Scientist: The target is the HalOD1 output domain-containing protein from Halostella: MNCLQSPNETADGDDLVVRIAERVAEADGVDPMALPPLAEVLDADLLERLLDSADTSVSVGFEYHGHTVVVCGEGEIQLK

The starting nanobody, numbered sequentially like the target, is: EVQLVESGGGLVQAGGSLRLSCVASGINVDQGDKAWYRQPPGNERDWVATILGPLWMLADSVKGRFTVSRDNAKNTLYLQMNSLEPEDTATYYCWDSSSQIWGQGTLVTVSS

Modelled complex:
């Protein structure tokens, strides 16, 4: 799996949280507003700071609403 | 006294798998950052993986091959290493951020 395949993301961390919720909601077939808030799972500011401070050679992962979410330094989101 | 004890290292063929364990005492594995580092022979210690709360981080050189996890009931941190390559040969160390303590290390040798 290559995190470089989707470099179309120019948004900051606020858009990242929204994009994660939208991807998980789409996978589950629900409205994003029906998901538990991402803040209940992780510190979204911490996630953003880790990605901002790391070069593109780092991946960050976590579990959210039954999915393994992996975010690359360029903001690409992978679900498993 | 805070202690970290690594185990699970050994000799393995390229393409093989090993699981390293790091048993903590005097601290809980769910508190603070815990990390795996490795020191290849004759080289500096390199970061491999970190687990922090619900997040984990992996160096690009090991992503897709290694995973990091913990078992709070056993107070143990794990590094699952798959698809091992000779360049993964190193002494692997467990590290705790809150105490700044290193384990003694466990040697992994990957033969071609």
């Amino acid at each position: 799996m290559n995190c470089l395949q989707s470099p179309n993301e120019t948004a900051d961390g606020d858009d990242l949280v929204v994009r994660i919720a939208e991807r998980v909601a789409e996978a589950d077939g629900v409205d994003p507003m029906a998901l538990p808030p991402l803040a209940e799972v992780l510190d979204a500011d911490l996630l953003e700071r880790l990605l901002d401070s790391a070069d593109t050679s780092v991946s960050v992962g976590f579990e959210y609403h039954g999915h393994t979410v992996v975010v690359c330094g360029e903001g690409e989101i992978q679900l498993k | 006294e805070v202690q970290l004890v690594e185990s699970g290292g050994g000799l393995v063929q390229a393409g093989g798998s090993l699981r390293l364990s790091c048993v903590a005492s005097g601290i809980n594995v769910d508190q603070g950052d815990k990390a795996w580092y490795r020191q290849p022979p004759g080289n500096e210690r390199d970061w491999v993986a970190t687990i922090l709360g619900p997040l984990w981080m992996l160096a690009d050189s090991v992503k897709g091959r290694f995973t990091v996890s913990r078992d709070n009931a056993k107070n143990t941190l794990y590094l699952q290493m798959n698809s091992l390559e000779p360049e993964d040969t190193a002494t692997y160390y467990c590290w705790d951020s809150s105490s700044q303590i290193w384990g003694q290390g466990t040697l992994v040798t990957v033969s071609s």

All structures and binding outcomes here are computed predictions, not laboratory measurements.

Any binding penalty from P54->N in the binder's CDR2?

Colleague: None predicted, and no bonus either. Proline rests against target L42, whereas asparagine hydrogen-bonds to the backbone of target V41. The trade seems even, and the starting design remains the running best.

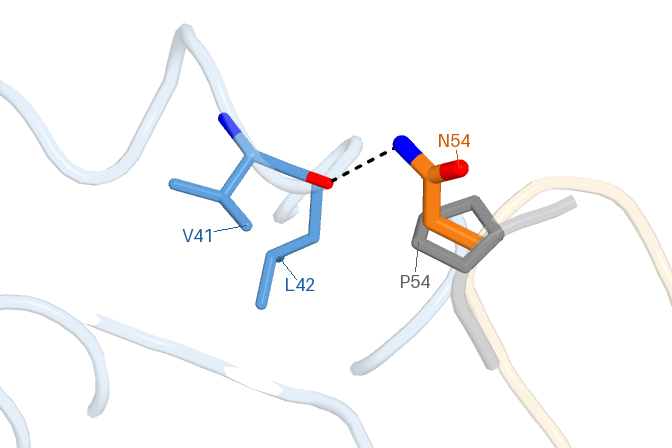
Binder P54->N beside target V41 and L42, with the old side chain gray, the new one orange and target residues blue. Here and below, any dashes link polar atoms that lie close in one sampled model; the text counts only contacts that most of the models share.

Scientist: I'm tempted to drop the mutant with W56->H and M57->H. Would I miss a better binder?

Colleague: No, drop it; predicted binding declines sharply. Binder W56 covers target G61, F62, E63 and T68, while binder M57 meets target L50, V58 and V60. The mutant has no reliable placement, but polar histidines may replace that largely hydrophobic packing poorly.

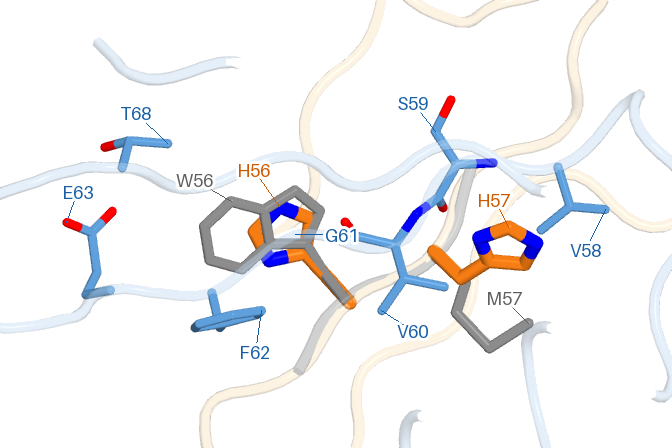
W56->H and M57->H overlaid on the earlier pose, near target V58, V60, F62 and E63.

Scientist: Does P54->L with W56->R leave binding intact?

Colleague: No, it badly impairs predicted binding. The swaps alter the side chains facing target L42 and the patch around F62. Without a trustworthy pose, I can't blame either individually.

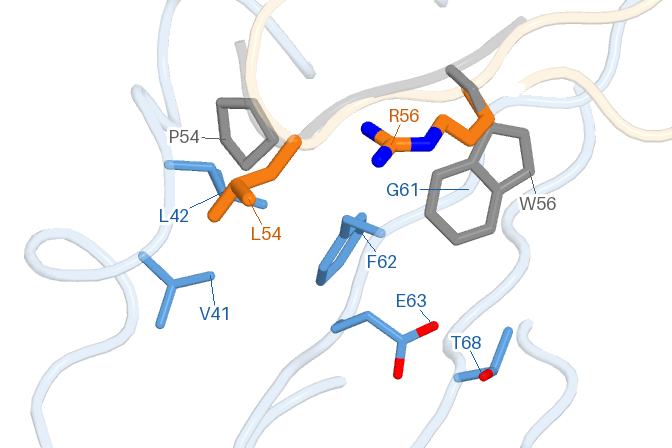
P54->L and W56->R overlaid on the earlier pose, near target L42, F62 and E63.

Scientist: I'm curious whether L58->W holds the target more firmly than the running best does.

Colleague: No, about as firmly in the prediction. The backbone hydrogen bond to target S59 persists, and tryptophan adds packing against target S59, G61 and V70. The contacts don't explain why that brings no gain. Leucine stays.

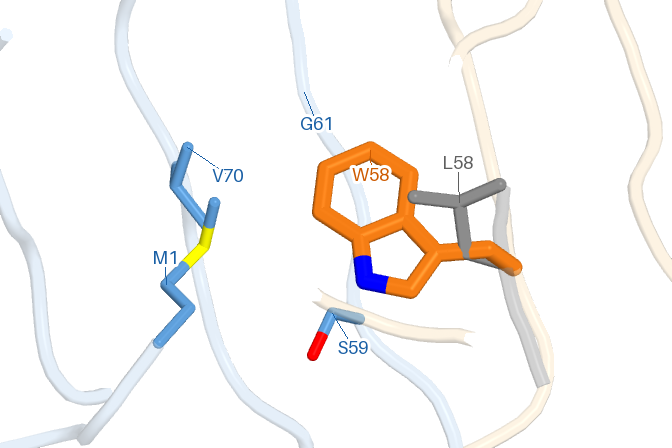
L58->W beside target S59, G61 and V70.

Scientist: Is W56->T tolerated without loss of affinity?

Colleague: No, predicted affinity is lost. The new pose is uncertain, but threonine is probably too short to reach across target F62, E63 and T68 as tryptophan does.

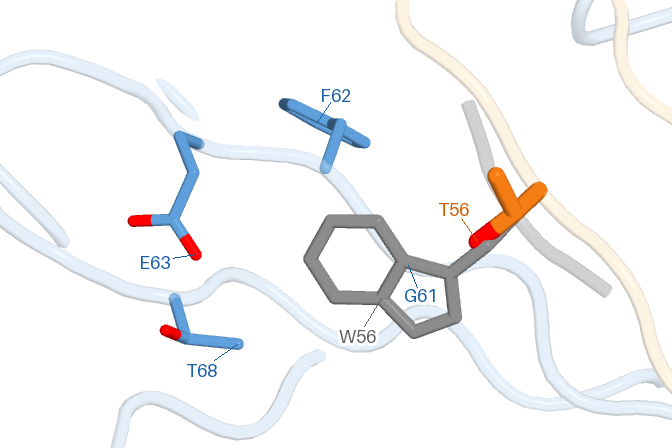
W56->T beside target G61, F62, E63 and T68.

Scientist: How do L52->F, L55->T and L58->D together affect recognition?

Colleague: Predicted recognition suffers. Binder L52 touches target L46, and binder L55 nestles among target L42, L46, V60 and F62. Threonine's hydroxyl may suit that oily patch poorly, but with three swaps and no dependable pose, the cause stays open.

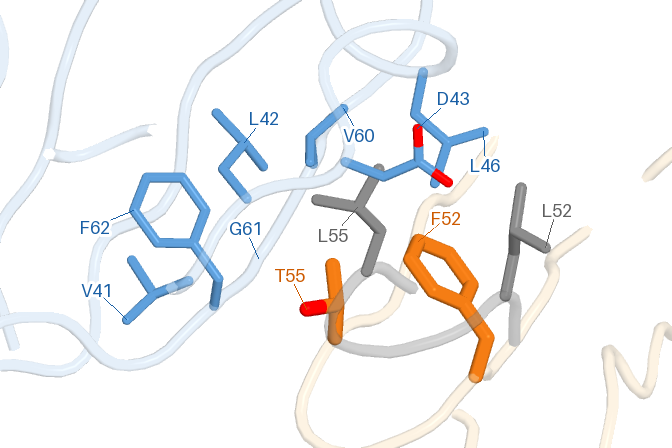
L52->F and L55->T near target L42, L46, V60 and F62.

Scientist: Any binding penalty from W56->Q?

Colleague: Yes, a large predicted penalty, and no convincing pose. Glutamine could in principle keep the backbone bond to target G61, so the loss likely comes from giving up tryptophan's packing without a good substitute.

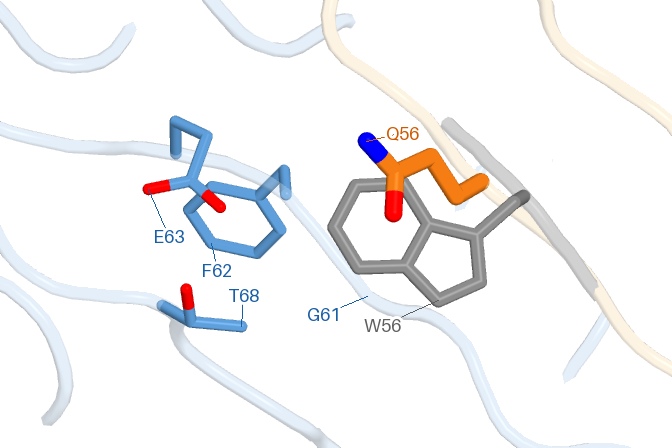
W56->Q beside target G61, F62, E63 and T68.

Scientist: Would I miss a better binder by dropping L55->A with L58->W?

Colleague: No, it's predicted to bind about the same. Alanine only grazes the patch leucine filled, while tryptophan lies against target S59, G61 and V70. Binder L52 gains target R49, and binder P54 shifts from target L42 to L46. Gains may offset losses; neither swap is kept.

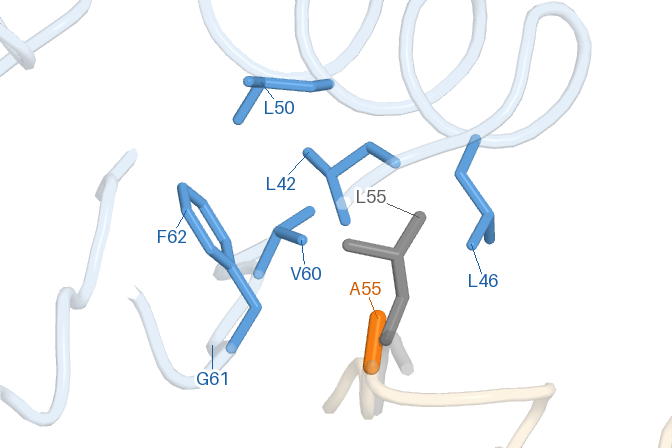
L55->A near target L42, L46, V60 and F62.

Scientist: Do P54->W, L55->T and W56->F leave binding intact?

Colleague: No, they impair predicted binding. These neighbours originally span the target from L42 and L46 to F62 and T68. Reshaping all three may spoil the fit, though the mutant's placement is too uncertain to tell.

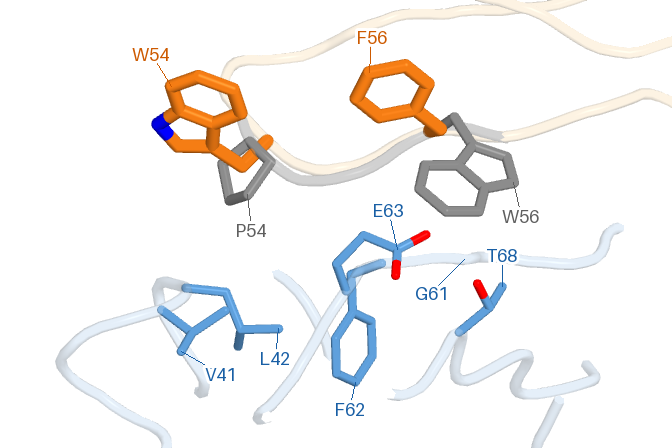
P54->W and W56->F overlaid on the earlier pose, near target L42, F62 and T68.

Scientist: Is the target held more firmly with L52->Y and L55->V?

Colleague: No, modelled binding is about as firm. The smaller valine keeps only target L46. Tyrosine adds target R49, which also forms a salt bridge with binder D33, and binder P54 moves from target L42 to L46. However, binder M57 loses target V58, and binder D60 loses its backbone bond to target S57. These seem to cancel, so the starting design stays.

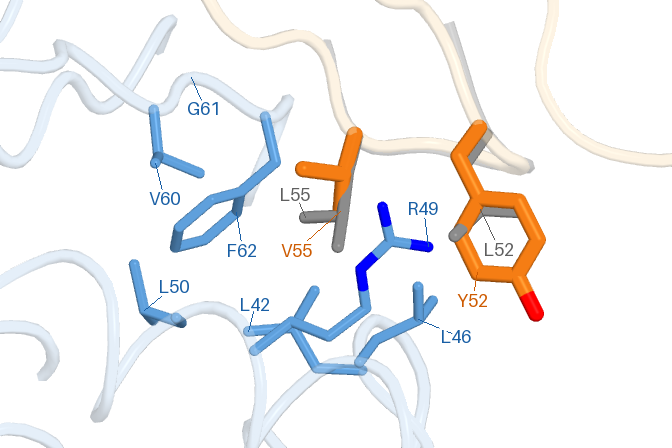
L52->Y and L55->V near target L42, L46 and R49.

Scientist: Is L55->M tolerated without loss of affinity?

Colleague: Yes, and predicted affinity even improves. Methionine keeps target L42, L46, V60 and F62 and also reaches L47, although binder M57 loses target V60. A longer, flexible, unbranched chain probably fits better between the target's helix and strand. This becomes the running best.

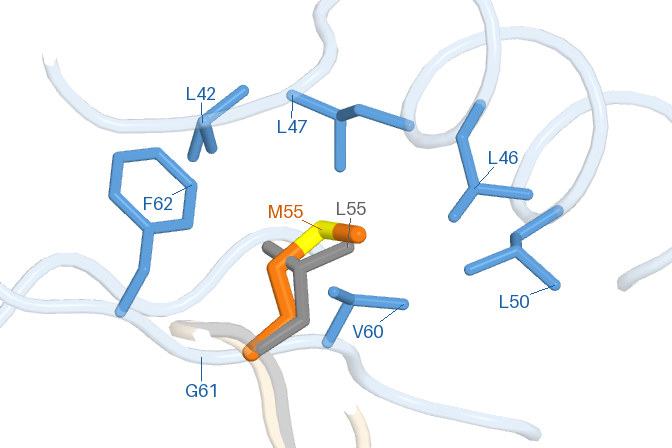
L55->M among target L42, L46, L47, V60 and F62.

Scientist: Could you help me understand what D33->P with W56->T does to recognition?

Colleague: Predicted recognition suffers greatly, leaving no reliable pose. Binder D33, in CDR1, has no lasting target contact here, though proline could distort its loop. Threonine already hurt alone, plausibly by removing tryptophan's packing around target F62.

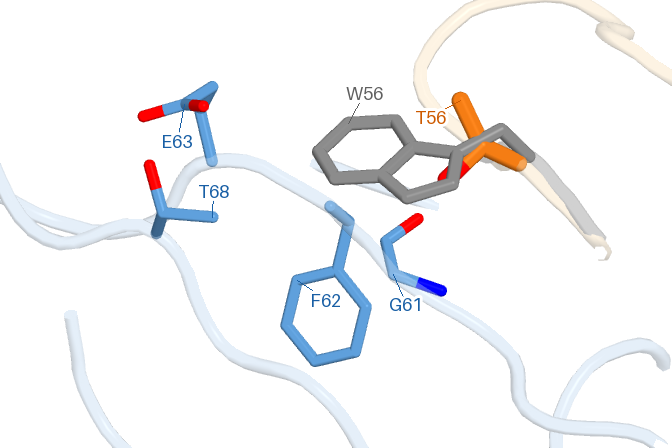
W56->T overlaid on the earlier pose, near target G61, F62, E63 and T68.

Scientist: Any penalty from P54->E with M55->W?

Colleague: Yes, a large one in predicted binding. Glutamate puts a charge where proline met target L42, and tryptophan may be too bulky for methionine's niche by target L47. Both are guesses, since the pose is unresolved.

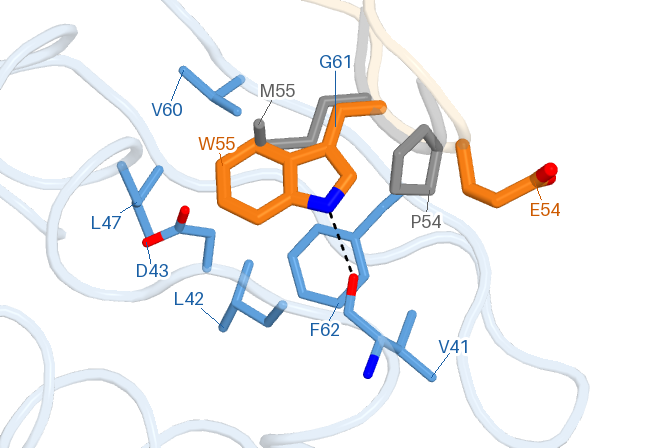
P54->E and M55->W near target L42, D43, L47 and F62.

Scientist: I'm tempted to drop the mutant with M55->I, L58->V and A59->G. Would I miss a better binder?

Colleague: No, drop it; computed binding declines. Isoleucine retains target L42, V60 and F62 but loses L46 and L47. Valine keeps the backbone bond to target S59 and adds packing there, while glycine, like alanine, just brushes target S57. The lost helix contacts are a plausible cause, though not isolated.

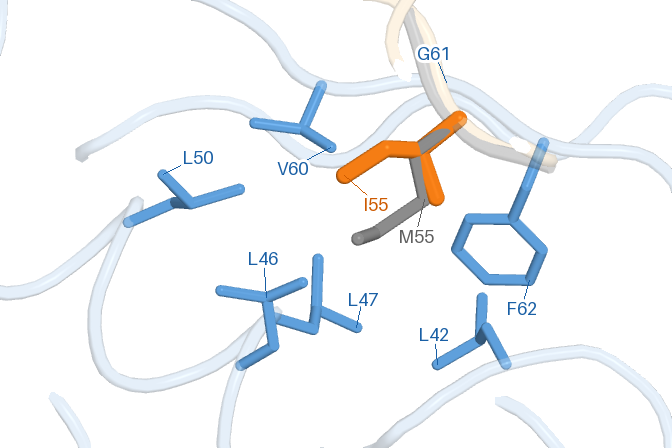
M55->I among target L42, L46, L47, V60 and F62.

Scientist: Does M55->P with L58->V leave binding intact?

Colleague: No, it impairs modelled binding, and no clear pose emerges. Proline lacks methionine's reach toward target L47 and constrains the backbone, which may matter, but valine's share is unknown.

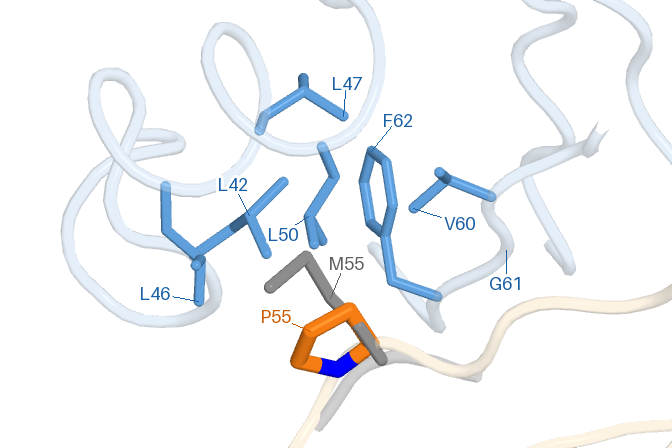
M55->P among target L42, L46, L47, V60 and F62.

Scientist: I'm curious whether N28->L with M57->V holds the target more firmly.

Colleague: Yes, more firmly, as predicted here. Valine keeps target L50 and V58 and regains V60; its preference for extended backbones may suit pairing with the target's strand. Binder position 28, in CDR1, makes no persistent contact either way, though an indirect contribution is possible. Both swaps join the running best.

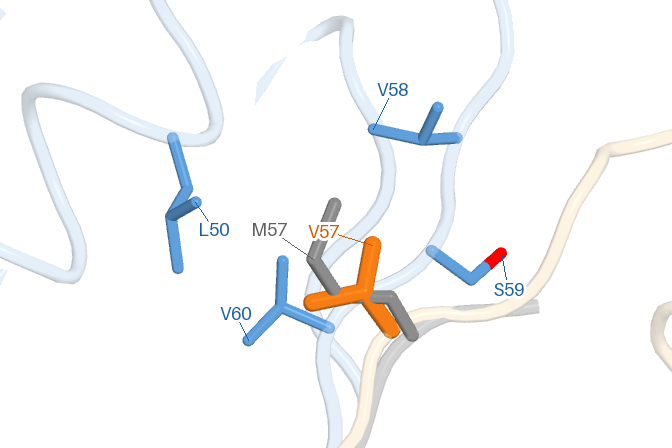
M57->V beside target L50, V58 and V60.

Scientist: Are W56->R, L58->W and A59->G tolerated without loss of affinity?

Colleague: Yes, and predicted affinity even improves. Arginine keeps the backbone bond to target G61 and trades tryptophan's packing for a salt bridge with target E63. Binder W58 keeps the backbone bond to target S59 and spreads over target S59, V60, G61 and V70. Glycine skims target S57 and now V58. Arginine fared badly alongside P54->L, and L58->W alone was neutral, so the benefit seems to depend on context. All three are kept.

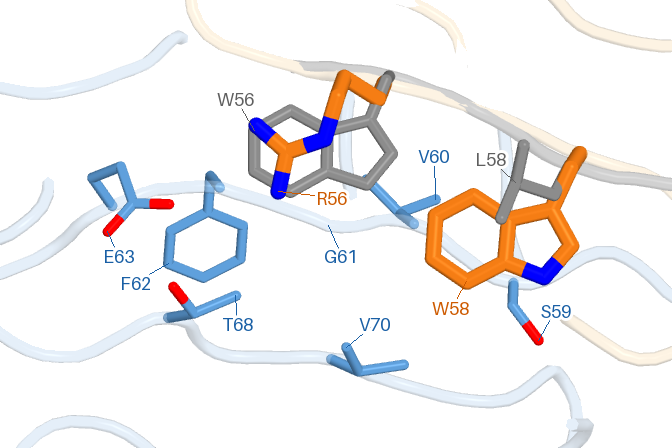
W56->R and L58->W near target S59, G61, E63 and V70.

Scientist: Which design is best overall?

Colleague: The one carrying N28->L, L55->M, W56->R, M57->V, L58->W and A59->G. It is predicted to bind far better than the start, with moderate confidence in its interface: EVQLVESGGGLVQAGGSLRLSCVASGILVDQGDKAWYRQPPGNERDWVATILGPMRVWGDSVKGRFTVSRDNAKNTLYLQMNSLEPEDTATYYCWDSSSQIWGQGTLVTVSS

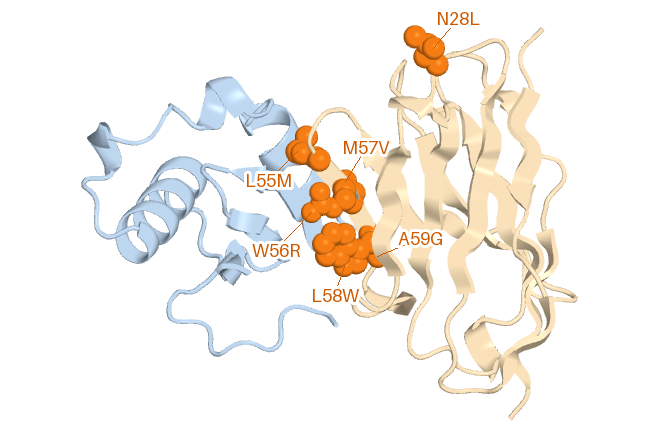
The final complex, with the target pale blue, the binder pale orange and side chains that differ from the start as orange spheres.

Scientist: So what does this target want from a binder?

Colleague: The predictions favor a CDR2 running along the target's strand, with backbone bonds from binder positions 56 and 58, plus framework D60, to target G61, S59 and S57 respectively. Binder W47, L52 and P54 add packing against target V58, L46 and L42.

At binder 55 they favor flexible, hydrophobic methionine reaching toward target L47, the only gain traced to a single swap. In combinations, they favor compact valine at binder 57 and broad tryptophan at 58. Binder 56 appears to need a long reach, through tryptophan's packing or, in suitable company, arginine's pairing with target E63.

They argue against threonine or glutamine at binder 56 and histidines at both 56 and 57. Mutants with threonine, isoleucine, proline or tryptophan at binder 55 also fare worse, though always alongside other swaps.